The target was a DUF1795 domain-containing protein from a Planctomycetaceae bacterium.

Target sequence: MSQPPQYENAGIRFRYPENWRIVEEPADGLSETVFAQSPGSGFWMLQHFPAQQEANDLTENLLQTLRSEYGEIEVEESQQTVLDVDLTGHDLHFFCMDMVVVARTRHFSLGNRCCLLLCQAEDREFSDLELVFDAITTSLISETQDLS

Starting binder sequence: SAEEILREIRQKRSAYLALKVRYLFVKSNPGRMSPEARRERLEELEEKMDELLEEMEYLMRKYAEAQ

Predicted structure:
Amino acid sequence: MSQPPQYENAGIRFRYPENWRIVEEPADGLSETVFAQSPGSGFWMLQHFPAQQEANDLTENLLQTLRSEYGEIEVEESQQTVLDVDLTGHDLHFFCMDMVVVARTRHFSLGNRCCLLLCQAEDREFSDLELVFDAITTSLISETQDLS
Amino acid sequence: SAEEILREIRQKRSAYLALKVRYLFVKSNPGRMSPEARRERLEELEEKMDELLEEMEYLMRKYAEAQ
Repeated sequence: MSQPPQYENAGIRFRYPENWRIVEEPADGLSETVFAQSPGSGFWMLQHFPAQQEANDLTENLLQTLRSEYGEIEVEESQQTVLDVDLTGHDLHFFCMDMVVVARTRHFSLGNRCCLLLCQAEDREFSDLELVFDAITTSLISETQDLS
Repeated sequence: SAEEILREIRQKRSAYLALKVRYLFVKSNPGRMSPEARRERLEELEEKMDELLEEMEYLMRKYAEAQ
């Protein structure tokens, strides 16, 4: 990768590949949502908001919505640790428009923010993008911690 | 050419997948969004997804004609 561009907004900082696009959702008064979208089917998405000690499990709420939409979803509990931050959630497989879609959902705390992360691509692309997703996530955690 | 049409179909499919997730995030996590604002955003995203579906349907017919 050449020198990766940096995204910074609302107390979040991360780096992403130069040929990917940033897409932001309109603010909803509490949370911010940003996508890093690859030229293919893959995207990295972060939703974040001010931390609350008793916030609901964000990945379970998303899973329920996905089941409602897609019906049959293969679900595995999963977790990873990045720079001493524990990210927990699910690894998912489902069908959309005759495509097998692979998705990875994680929730975690980062500074004073609650975060919900979704990495998704069609099956054929996901393994090639997995290291890129992990690099973006690592940059999020390392560079956002520097802001606090 | 048929190759160009297939490439365009794949691009529309990828855009649809991303829009679908945006839709589902708004639907599953309304935050502090008013019911009206949430409904308007969902409708906007649905409209964009419908446009992509129509474009893909058109392109698939063009692909069949190019065979």

All structures, and the effect of every sequence change, were inferred from computational predictions rather than measured.

R13K/M33L was likely beneficial for binding the target, relative to the starting design. In the binder's first helix, R13 had rested against target M99; lysine kept that contact, reached M97 and formed a salt bridge with D98. In the binder's loop, L33 touched target D28 as methionine had. The new charge pair offered a plausible explanation, although neither replacement was tested alone. This mutant became the working design.

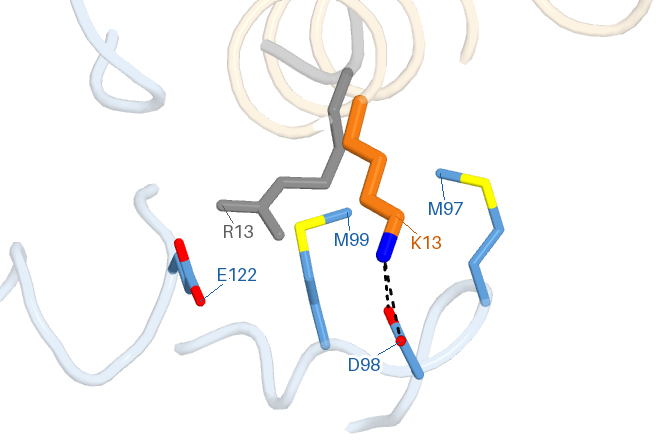
R13K beside target M97, D98 and M99, with the old side chain in gray, the new one in orange and target residues in blue. The close-ups each come from a single predicted structure, whose polar contacts are dashed; the description keeps to bonds found in a majority of the models.

Y16I/N29Y likely left complex formation unaffected. At loop position 29, tyrosine exchanged a hydrogen bond to target Q47 for packing against Q47, L58 and L116 and hydrogen bonds to the L58 and L62 backbone. The smaller binder I16 lost target C96, however, and K13 lost its salt bridge, so gains and losses may have cancelled. Neither replacement was kept.

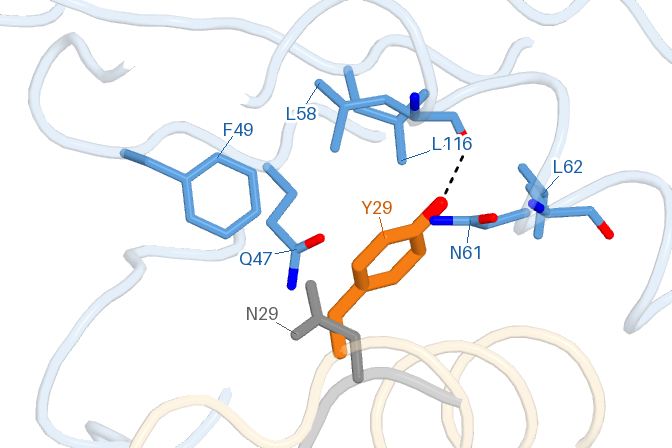
N29Y among target Q47, L58, L62 and L116.

S14N/S28A appeared beneficial to binding. Binder S28 had touched only T65 on a target helix, whereas alanine settled against N61, L62 and T65, suggesting that a small nonpolar group suited this close approach. Binder N14 added packing against target G40 to that against S41. Both replacements entered the working design.

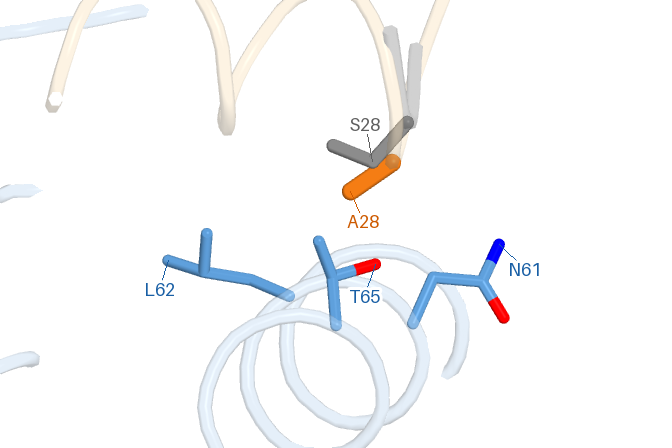
S28A facing target N61, L62 and T65.

With R22F/L24G applied, binding to the target was presumably much reduced, and the mutant was discarded. Binder R22 had paired with target E25 and lain against F35, while L24 had covered target T65, E69 and Y70. The mutant could not be placed reliably, so its contacts were unknown. Removing the charge and introducing a helix-destabilizing glycine could each have contributed.

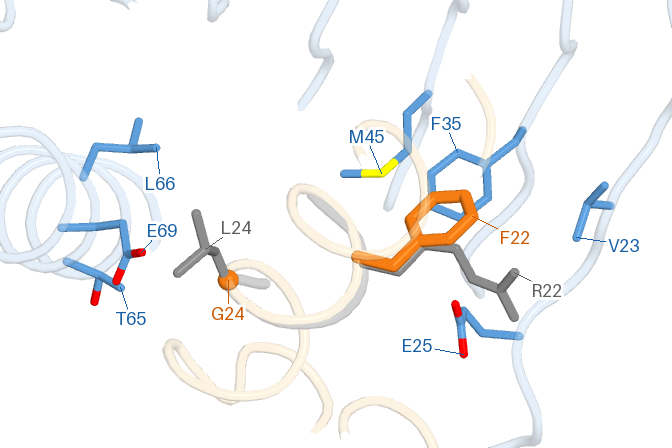
R22F/L24G superimposed on the earlier design's pose, near target E25, F35, T65 and E69.

Y16W/L24I/F25L/R32Q was likely neutral for binding, relative to the working design, and was not retained. Binder W16 preserved the contacts with target C96 and M97, and I24 added target L66. Leucine at 25 kept target M45 and gained F35, but gave up the ring's reach to Q47, L62, L116 and L118; Q32 lost target L30. The broad packing of F25 thus seemed dispensable.

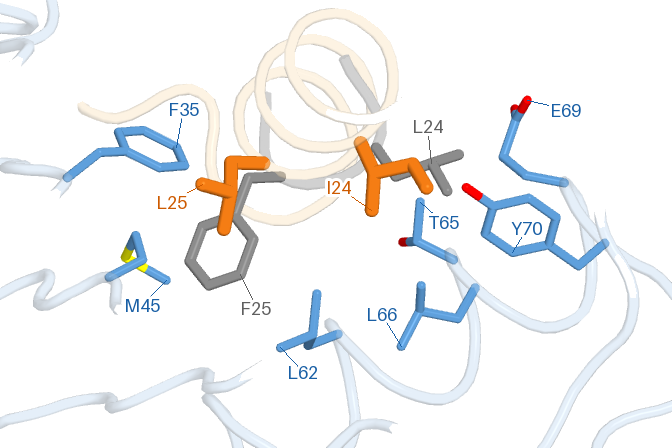
F25L and L24I near target F35, M45, T65 and L66.

A15R/V21G/F25V/M60R likely favored complex formation. Binder V25 lay on F35, M45 and Q47 of the target's strands, no longer extending to L62, L116 or L118. Glycine at 21 merely grazed target F43 and Q120, where valine had packed against F43 and L118, and neither arginine made a lasting contact. Less bulk may have let the helix seat better, since binder L17 gained target V101 and E122, and K20 gained target Y70. All four replacements were carried forward.

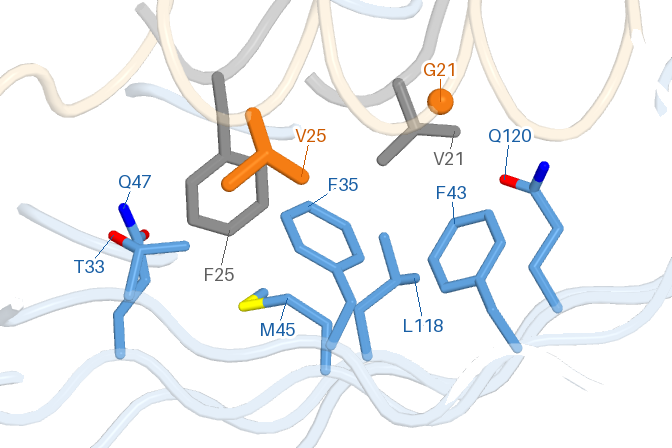
F25V and V21G over target F35, F43, M45 and Q47.

L17K/G31V appeared detrimental to binding and was rejected. Binder L17 had occupied a largely nonpolar patch of target C96, M99, V101 and E122. Lysine formed a salt bridge with E122 but left M99 and V101, and nearby binder K13 lost target D98 and M99. The new charge pair, and the closer contact of loop V31 with target F49, apparently did not compensate.

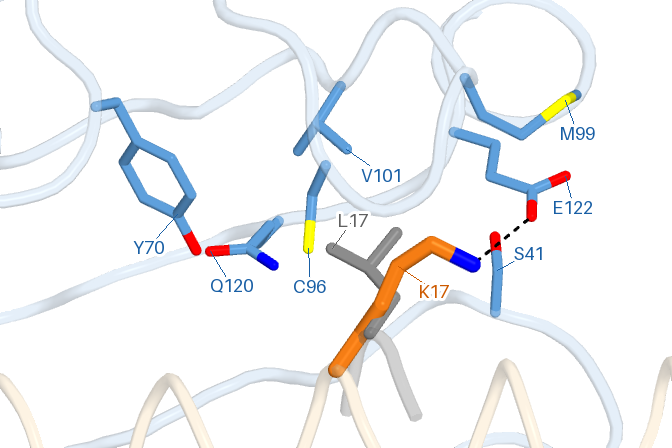
L17K beside target C96, M99, V101 and E122.

With R32M/L33I applied, binding was presumably maintained. In the binder's loop, methionine replaced arginine's hydrogen bonds to target L30 and E32, and its E32 salt bridge, with packing on S31 and Q47. Position 33 shifted from target P26 to A27. This stretch seemed to accept alternative contacts, and the working design was unchanged.

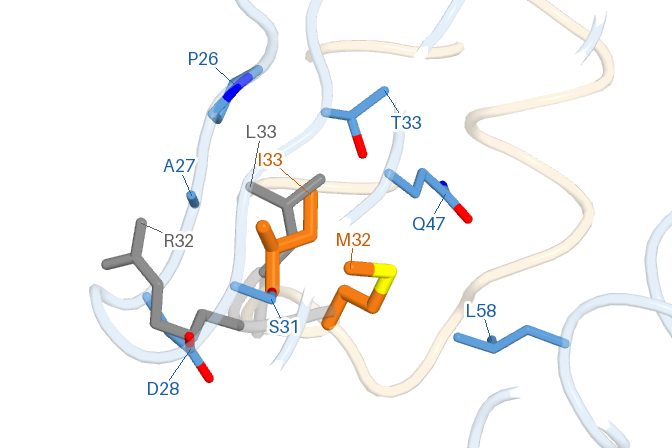
R32M/L33I near target P26, A27, S31 and Q47.

K13A/V25F/V26I/A28S was likely detrimental to binding, compared with the working design. Alanine at 13 could not pair with target D98. The restored F25 again reached target L62 and L116, while binder N29 lost a hydrogen bond to target Q47; I26 and S28 kept their predecessors' partners. Lost charge, added bulk or serine's polarity could have been responsible, and the mutant was dropped.

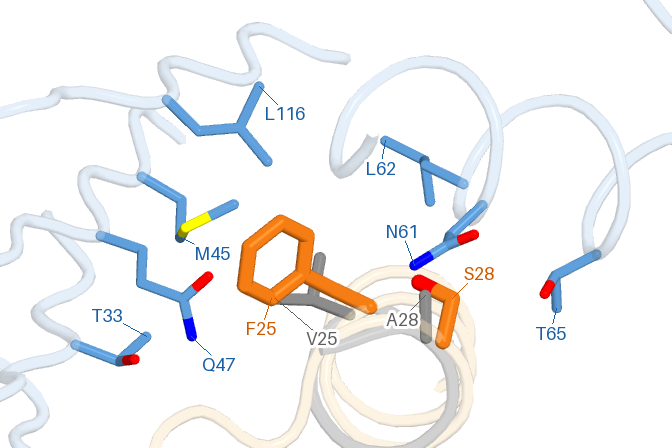
V25F and A28S facing target M45, Q47, L62 and T65.

R10Y/R22L/A28Y/N29F likely disfavored complex formation strongly and was set aside. Binder Y10 gained hydrogen bonds to target E122 and E125, but L22 lost the salt bridge to target E25. The bulky Y28 retained only target T65, and F29 took over its contacts with N61 and L62 while forfeiting asparagine's side-chain hydrogen bonds. The rings may have been too large for the end of the binder's helix.

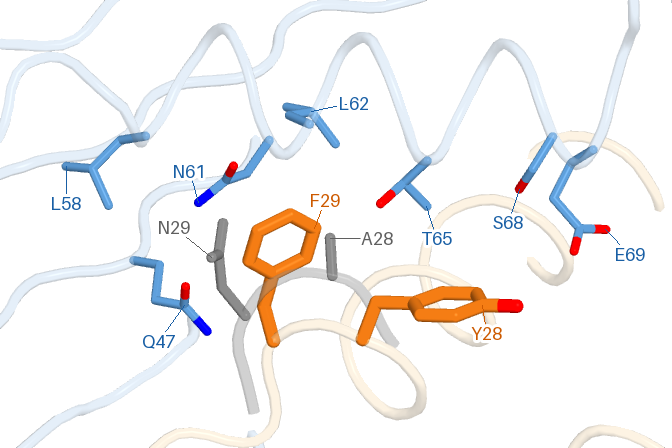
N29F and A28Y beside target Q47, N61, L62 and T65.

K20Y/V26I appeared inconsequential for binding. Tyrosine at 20 stayed against target Y70 and substituted a hydrogen bond for lysine's salt bridge to E69. Binder K27 took up a salt bridge with that glutamate, perhaps compensating, and I26 touched target E25 as valine had. The pair was not adopted.

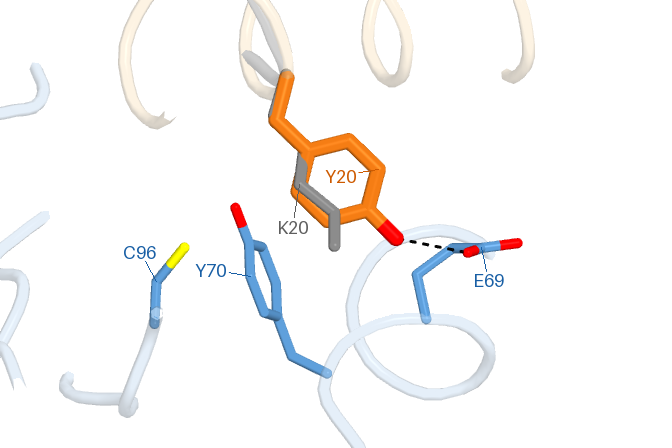
K20Y near target E69, Y70 and C96.

With R32K/R41I applied, binding was presumably preserved. Binder K32 still touched target E32, though without a salt bridge, and I41 in the second helix packed against target E25 instead of pairing with its charge. Neither arginine's salt bridge therefore seemed essential, but the working design kept both.

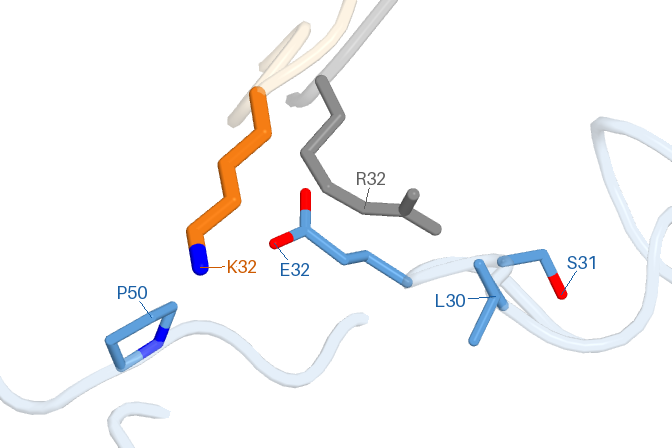
R32K beside target L30, S31 and E32.

A28I/L33F was likely, relative to the working design, highly detrimental to binding. Binder F33 touched target P26 as leucine had, whereas I28 lost target N61, and the adjacent N29 lost target L58 and its backbone hydrogen bond to Q47. This suggested that the branched side chain pushed the end of the helix away, although a role for F33 could not be excluded. The mutant was discarded.

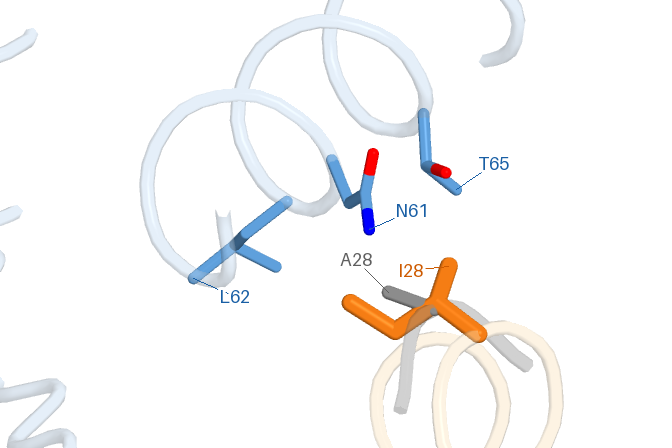
A28I against target N61, L62 and T65.

R10K/R41L likely left complex formation unchanged and was not carried forward. Binder K10 formed a salt bridge with target E122, where arginine had lacked a steady partner, while L41 traded the salt bridge to target E25 for packing. These electrostatic changes may have offset each other.

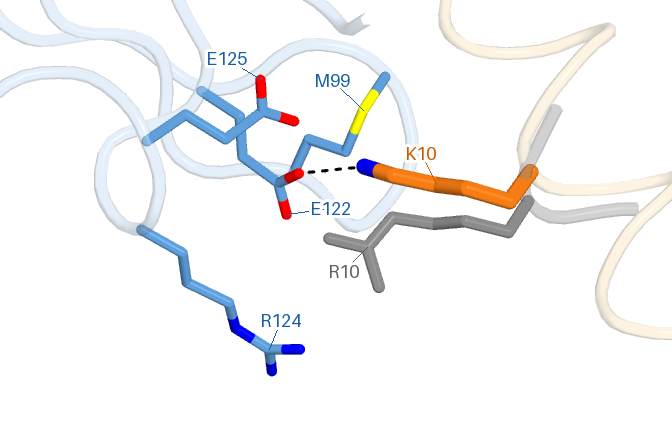
R10K near target E122, R124 and E125.

L24S/K27R appeared to have little consequence for binding. Serine at 24 replaced leucine's packing on target T65, E69 and Y70 with a hydrogen bond to E69. Binder R27 kept target T65 and added a hydrogen bond to S68 and a salt bridge to E69. Polar contacts could apparently substitute for packing on this target helix, though neither replacement was kept.

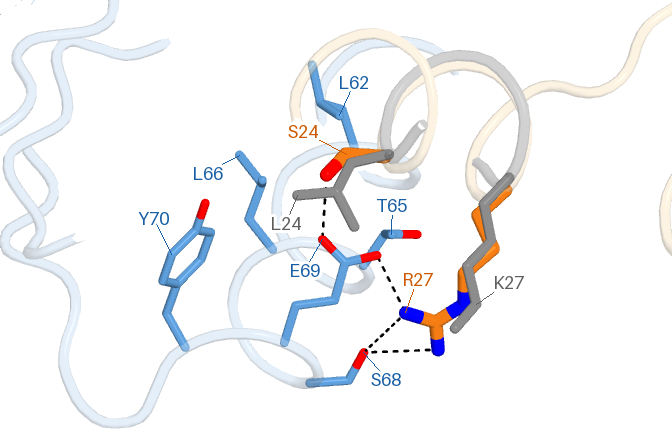
L24S/K27R along target T65, S68, E69 and Y70.

With R22W/V25W applied, binding was presumably reduced, and the mutant was rejected. Both tryptophans packed broadly, W22 on target E25, T33, F35 and M45, and W25 on target M45, L62, L116 and L118. Yet position 22 lost its salt bridge, and binder N29 its backbone hydrogen bond to target Q47. Additional nonpolar surface seemed a poor exchange for the earlier fit.

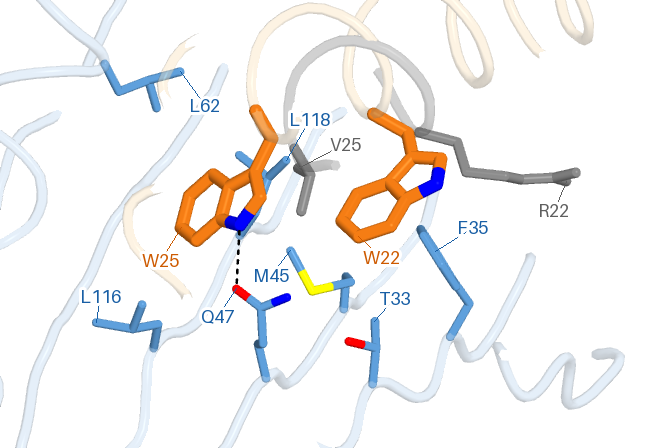
R22W/V25W over target F35, M45, Q47 and L116.

L17Y/M56F was likely detrimental to binding, relative to the working design, which was retained. Binder Y17 kept target C96 and M99 but lost V101 and E122, and its neighbor Y16 lost target C96. In the second helix, F56 touched target M97 as methionine had. As with lysine, a poorer fit at position 17 was a plausible but unisolated cause.

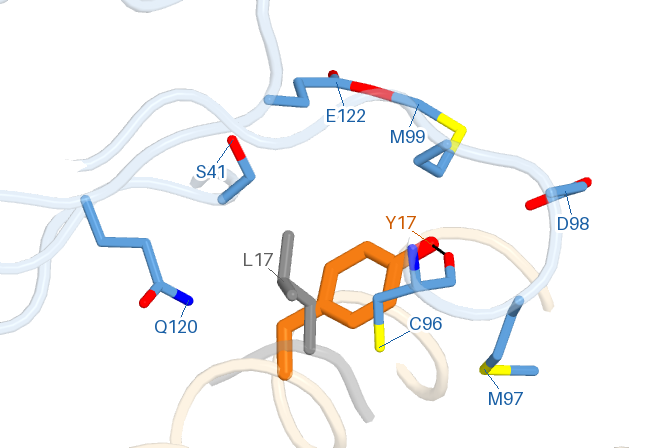
L17Y beside target C96, M99 and E122.

The best design thus carried R13K/S14N/A15R/V21G/F25V/S28A/M33L/M60R. Its interface was modelled with confidence, and it was predicted to bind far better than the starting design.

Final binder sequence: SAEEILREIRQKKNRYLALKGRYLVVKANPGRLSPEARRERLEELEEKMDELLEEMEYLRRKYAEAQ

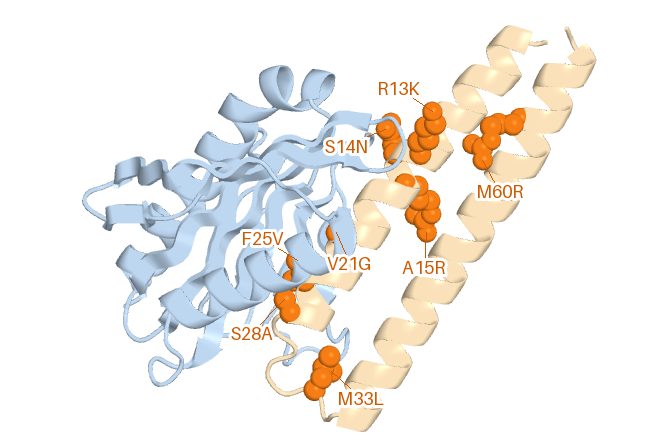
The final complex, with the target in pale blue, the binder in pale orange and side chains that differ from the start as orange spheres.

Overall, the predictions favored an interface carried by the binder's first helix and following loop, although individual preferences were inferred from combined replacements. They favored lysine at 13 beside target D98, leucine at 17 against target C96, M99 and V101, and arginine at 22 paired with target E25. Small side chains were preferred at 21 and 25, where glycine and valine faced the target's strands, and at 28, where alanine met its helix. Position 29 appeared to suit a side chain able to hydrogen-bond to the target's L58 backbone, either asparagine or tyrosine. Binder positions 16, 20, 32 and 41 were more permissive, and 24 accepted isoleucine or serine. The predictions disfavored mutants with lysine or tyrosine at 17, a hydrophobic residue at 22, glycine at 24, an aromatic ring reintroduced at 25 or, especially, a bulky side chain at 28.